Fitting a nanobody to the Obg domain

How does a binder grip a surface where greasy side chains alternate with exposed backbone? The side chains call for nonpolar partners of matching shape, the backbone calls for hydrogen bonds, and the same loops must supply both. That was the problem posed by a site on the Obg domain of the GTPase Obg from Mesomycoplasma hyopneumoniae. All structures and binding outcomes here were computed predictions, and none came from an assay.

The target sequence was: MRFVDYVSIEVVAGKGGDGIISFRREAHVDKGGPDGGDGGWGGSIYFVGDSGMNTLLPFYQTKKIFGYNGENGRPKRQTGANGKDIFIKVPLGTQVFLKKSLICDIILEKKYLIAKGGRGGLGNFHFRNSKNKAPRISENGELGQNFYLDLQLKVM

The starting nanobody was: QVQLQESGGGLVQAGGSLRLSCTTSGRIFNNYQISWFRQAPGEEREFVGAIILIADQTDYADSVKGRFTISRDNAKNTFYLQMNSLKTEDTAVYYCAANEGPPSRNARNYDYWGQGTQVTVSS

Computed backbone of the complex, before any changes:
Amino acid sequence: MRFVDYVSIEVVAGKGGDGIISFRREAHVDKGGPDGGDGGWGGSIYFVGDSGMNTLLPFYQTKKIFGYNGENGRPKRQTGANGKDIFIKVPLGTQVFLKKSLICDIILEKKYLIAKGGRGGLGNFHFRNSKNKAPRISENGELGQNFYLDLQLKVM
Amino acid sequence: QVQLQESGGGLVQAGGSLRLSCTTSGRIFNNYQISWFRQAPGEEREFVGAIILIADQTDYADSVKGRFTISRDNAKNTFYLQMNSLKTEDTAVYYCAANEGPPSRNARNYDYWGQGTQVTVSS
């Protein structure tokens, strides 16, 4: 099969990184305050219209596409790195369907957001309050968007 | 099963160039990430760079960015690491690895590894 004008794929944008539980280490202090950093955002998945591309063949044997996960937070309130975005070329004239609903018509050579990466989780630094000056809780990163898409290349 | 085999290692003078190849047995689908790692004696494996096949998108460690380039030849099931402006600190065993899950710079996320090829950069 040399020409492909229709595929079904799953896209999974990156998970946000987790926030962590960490405490400062200082001389002559038994237990320092919280310093756990936040996770970074997960990477998003974009389609980019490409006038030089005329088939969906690159997707023919590809069932599932993953984005980069965000990195976890680190001590000293260091935020984890965001996952990189991924830009996937598709032919101009590609229609993107979610549950048979047209969500995107790729008619220009620009990027179109398809699946957004997940939000990074908060580190324990953010949970300090007057009643809990050394919290042992943090927030997990959120999952990125996960879609089952049908791609249809318009025949003109 | 994917099997990976590196080749092209050797001795090269500082400032020189070398191209490594990673040949795969079995079929590599576009959902794979192919990465290069390196390991000097007594050190942990260090991420060098990766290609996300479906996106034809590359990612490089800061230490090699601008000097190293990853490319592929799908017809030959081969991936290349072009190493330019080599420095003595680039001396290491170089590995290629494959991951079919989320892209990652972490060696622990790779299930398929080659046996490595030695690169030695002399001053």

Residues were numbered sequentially along each chain, without an antibody scheme. In the binder's CDR1, R27 hydrogen-bonded to target Q61, F29 leaned on that same glutamine, and N30 bonded to the backbone of target P58. CDR2 met a hydrophobic patch, a stretch of backbone and a lysine, while two CDR3 prolines covered target F66 to Y68. Each variant was compared with the baseline, the best design up to that point, and every mutation was in the binder.

1. The first variant was I52V+E100S+Y110M. In CDR2, I52 had rested against target Y68; in CDR3, E100 had grazed target F66, and Y110 had no lasting contact. The modelled interface improved greatly, and this became the baseline. V52 still met Y68, S100 still grazed F66, and M110 stayed clear of the target. Shedding a charge beside an aromatic ring may have helped, but the contacts did not reveal which mutation mattered.

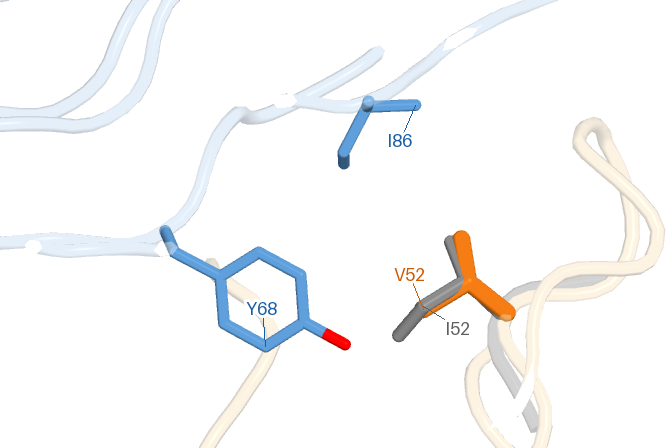
I52V beside target Y68 and I86, with the old side chain gray, the new one orange and target residues blue. In every panel, a dashed line is a polar contact in that particular model; the text follows the consensus of the predictions, so the two can differ.

2. Next came N31Q+I54W+D59Y. N31 in CDR1 had brushed target T62 and K64. In CDR2, I54 had nestled among target F59, I65 and I88, and D59 had formed a salt bridge with target K84. Predicted binding was far weaker, and the baseline stood. The nanobody could not be placed reliably. Crowding the hydrophobic patch and removing the charge pair were both plausible causes.

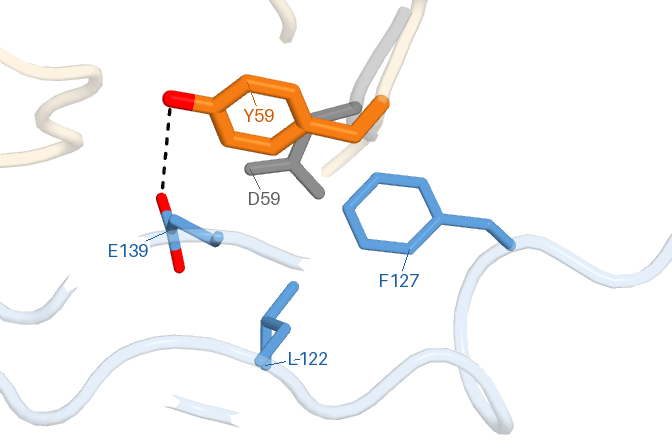
D59Y, with the old binder superimposed on the variant's pose and target L122, F127 and E139 drawn.

3. A55M lengthened a CDR2 alanine that had lightly touched target I86, F87 and I88. It was predicted to be very damaging and was dropped. No trustworthy pose emerged, so the reason remained an inference: there was probably little room for more than a methyl group against this strand.

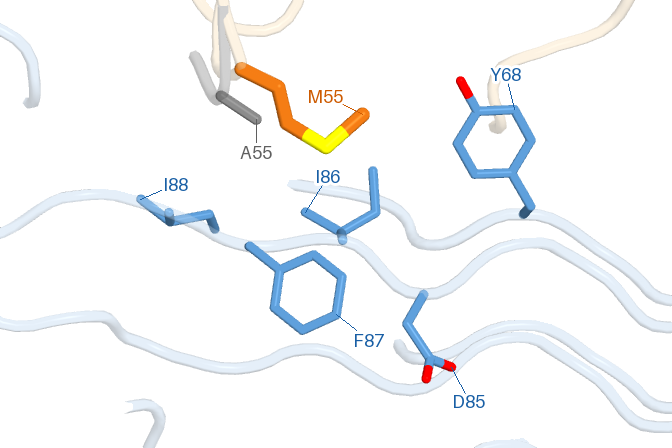
A55M with target Y68 and the stretch from D85 to I88.

4. G101I put a branched side chain on a CDR3 glycine that had skimmed target F66. The modelled interface deteriorated sharply, leaving the baseline in place. I101 did pack against F66, and binder Q33, V52 and T58 gained contacts with target Y68, I86 and K84, respectively, while binder F29 left target Q61. The loop may have needed glycine's small size or backbone freedom more than it needed extra contacts.

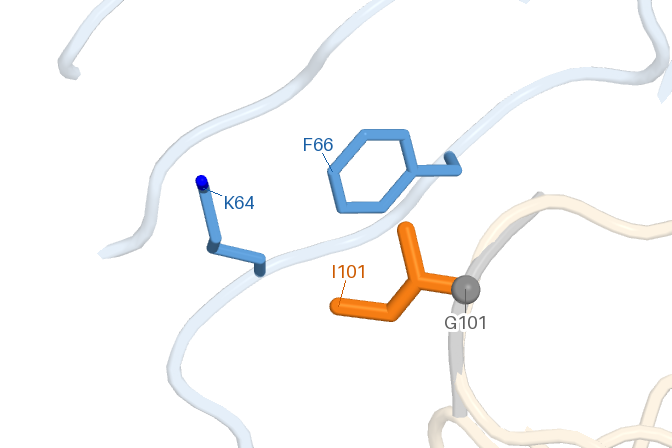
G101I with target K64 and F66.

5. Q33L exchanged an amide for a hydrocarbon at a CDR1 position on the fringe of target Y68. Predicted binding was stronger, and the mutation joined the baseline. Leucine itself still only brushed the ring, but binder N31 gained a hydrogen bond to the backbone of target K64, and binder A55 settled against target I88. The benefit therefore seemed indirect, perhaps a change in how the loops sat.

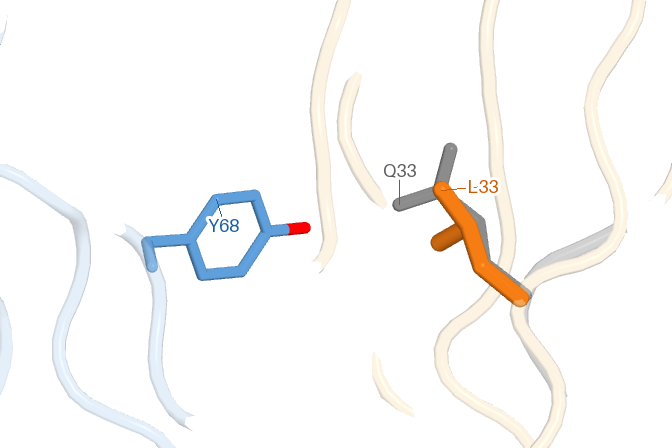
Q33L beside target Y68.

6. V52I restored the original isoleucine where valine had lain against target Y68. This was predicted to be harmful, so valine stayed. I52 reached target I86 as well as Y68, but binder F29, N31 and A55 lost their packing against target Q61, T62 and I88. The extra carbon may have propped the surfaces apart, which suggested that valine had contributed to the first variant's gain.

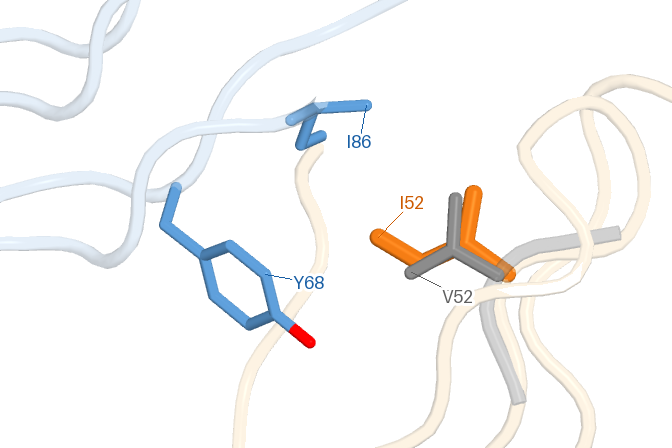
V52I with target Y68 and I86.

7. N31S shortened a CDR1 residue that by then lay against target T62 and bonded to the backbone of target K64. Predicted binding was essentially unchanged, and the baseline kept asparagine. Serine only grazed those two residues, and binder F29 and A55 lost their packing too. Apparently these contacts were dispensable, or something compensated for them.

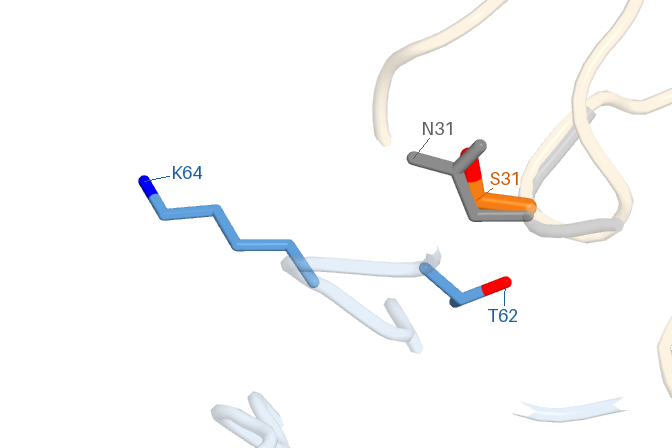
N31S near target T62 and K64.

8. I54Y placed an aromatic ring where the CDR2 isoleucine had fitted among target P58, F59, I65 and I88. The modelled interface deteriorated, and isoleucine was retained. Tyrosine held on to I65 and I88 and hydrogen-bonded to the backbone of target F66, but gave up P58 and F59. Binder Q57 gained packing with target I86, while binder N31 lost its contacts. A flat ring probably matched this patch less well than a compact, branched chain.

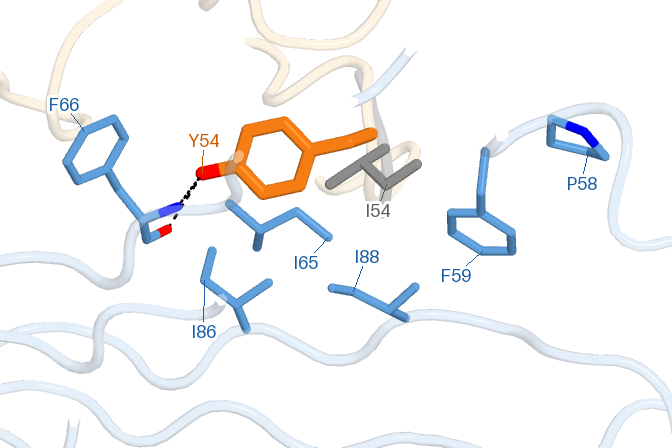
I54Y among target P58, F59, I65, F66, I86 and I88.

9. N109D introduced a negative charge at a CDR3 position with no persistent target contact. Predicted binding was weaker, and the variant was set aside. Aspartate made no contact either, yet binder N31, I54 and A55 lost packing with target T62, P58 and I88, respectively. An effect transmitted through loop shape was possible, though no direct interaction explained it.

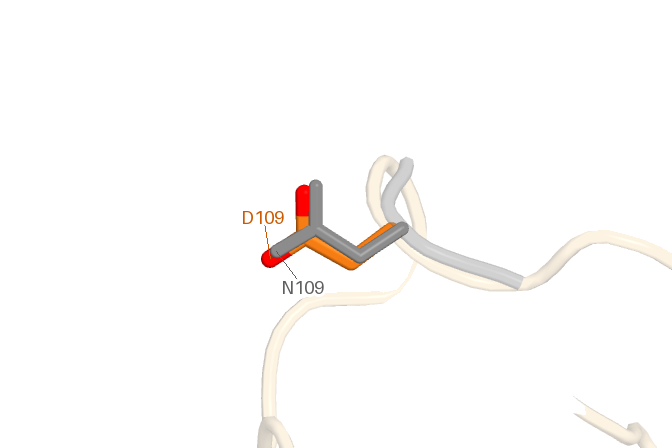
N109D, with no target residue near enough to draw.

10. F29P replaced the CDR1 phenylalanine that had leaned on target Q61. The mutation was predicted to be advantageous and was carried forward. Proline had no stable contact with the target, and the hydrogen bond from binder N31 to target K64 disappeared, so the contacts did not account for the gain. Proline restricts the backbone and may have steadied a useful loop shape.

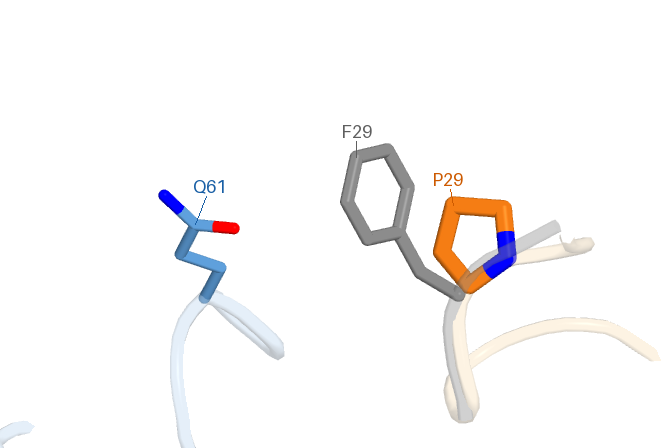
F29P with target Q61.

11. L33Y+A55M+P102W enlarged a residue in each CDR. L33 had grazed target Y68, A55 had rested on target I88, and P102 had lain against target F66. Predicted binding was much weaker, and none of the three was kept. The complex had no dependable pose. Since A55M had been very damaging alone, it might have sufficed here, and the two aromatic mutations could not be judged separately.

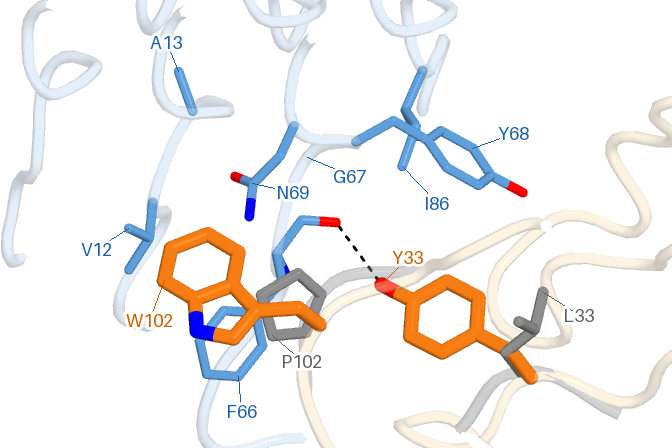
P102W and L33Y, with target residues including F66, G67, Y68 and N69.

12. G101W put the largest side chain on the CDR3 glycine at the edge of target F66. It was predicted to be severely harmful, and glycine remained. Tryptophan bonded to the backbone of target K64 and packed against target I65, F66 and I86, while binder L33 closed on target Y68. However, binder V52 lost I86, and binder I54 lost both I65 and I88. As with isoleucine here, added bulk seemed to disturb the existing fit, this time at the expense of CDR2.

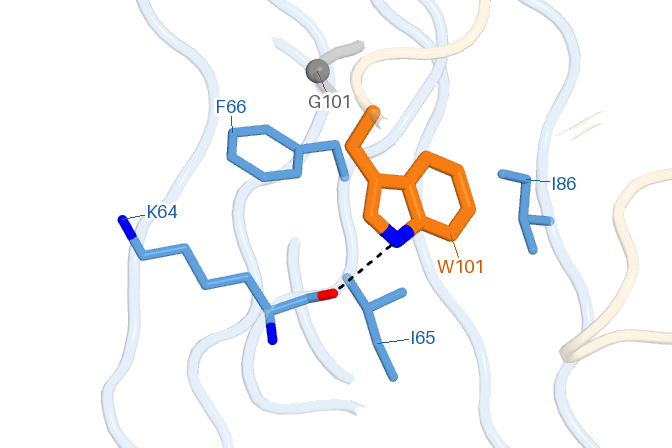
G101W with target K64, I65, F66 and I86.

13. L33Q returned glutamine to the CDR1 position where leucine had skimmed target Y68. The reversal was predicted to be tolerated, with no real change, and the baseline kept leucine. Glutamine touched the ring just as lightly, and binder V52 lost its contact with target I86. Leucine's earlier advantage may have depended on its surroundings, since the loop had acquired P29 in between.

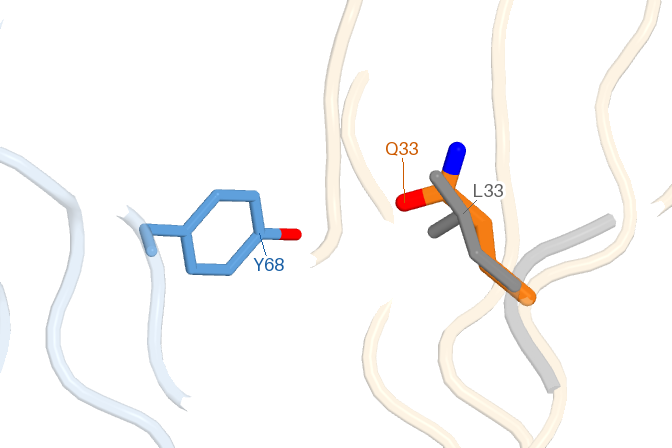
L33Q next to target Y68.

14. V52M substituted a long, flexible chain for the CDR2 valine, which at this stage touched both target Y68 and I86. The modelled interface deteriorated, so valine was kept. Methionine had the same two partners, leaving the contacts uninformative. Together with the isoleucine result, this suggested a space best filled by a small side chain.

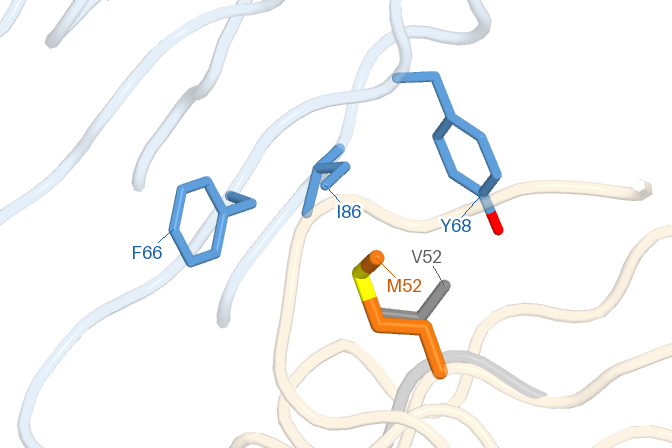
V52M with target F66, Y68 and I86.

15. R105G removed a CDR3 arginine whose positive charge had sat near that of target K84. It was predicted to be harmless but brought no gain, and was not adopted. Glycine made no lasting contact, while the binder's framework K65 now approached target K84. One repulsion may have replaced another, or the original may have cost little.

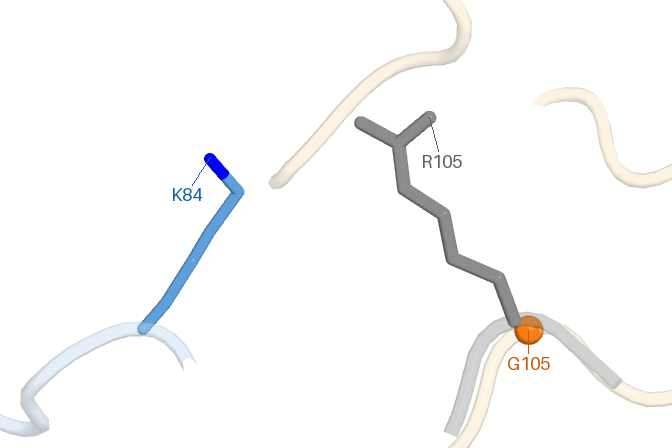
R105G with target K84.

16. D59E+G101V+P102L altered CDR2 and CDR3 together. D59 had packed against target K84 and paired with its charge, G101 had grazed target F66, and P102 had rested on that ring. Predicted binding was far weaker, and the baseline held. No convincing pose was found. Valine at 101 was a reasonable suspect given the other replacements there, but the longer acid or the loss of proline could also have contributed.

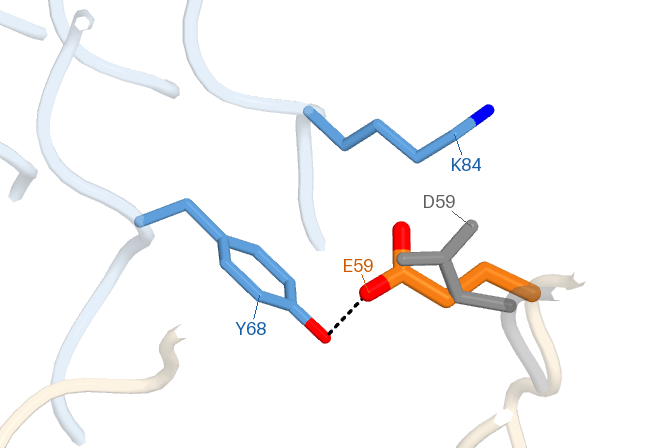
D59E with target Y68 and K84.

The best design overall was variant 10, carrying F29P+Q33L+I52V+E100S+Y110M. Its interface was modelled with confidence, and its predicted binding was far stronger than that of the starting nanobody.

Its sequence was: QVQLQESGGGLVQAGGSLRLSCTTSGRIPNNYLISWFRQAPGEEREFVGAIVLIADQTDYADSVKGRFTISRDNAKNTFYLQMNSLKTEDTAVYYCAANSGPPSRNARNMDYWGQGTQVTVSS

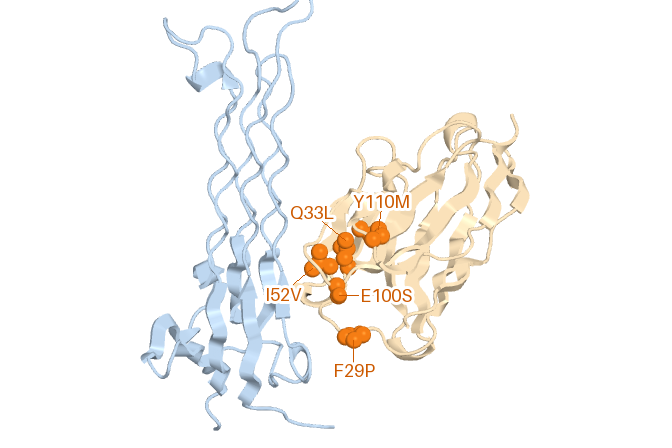
The whole final complex, with the target pale blue, the binder pale orange and side chains that differ from the start as orange spheres.

What, then, did this target want? The predictions favored compact nonpolar side chains in CDR2: valine at 52 against target Y68 and I86, isoleucine at 54 among target P58, F59, I65 and I88, and alanine at 55 against I88. Around them, binder N30 bonded to the backbone of target P58, binder Q57 to that of target D85 and F87, and binder D59 paired with target K84. Binder P102 and P103 covered target F66 to Y68. These polar residues and prolines were never mutated singly, so their individual worth remained uncertain.

Elsewhere in the binder, the predictions favored proline at 29 and glycine at 101, and allowed some latitude at 31, 33 and 105. They argued against an acid at 109 and against larger side chains at 52, 54, 55 or 101, even when the added bulk made new contacts.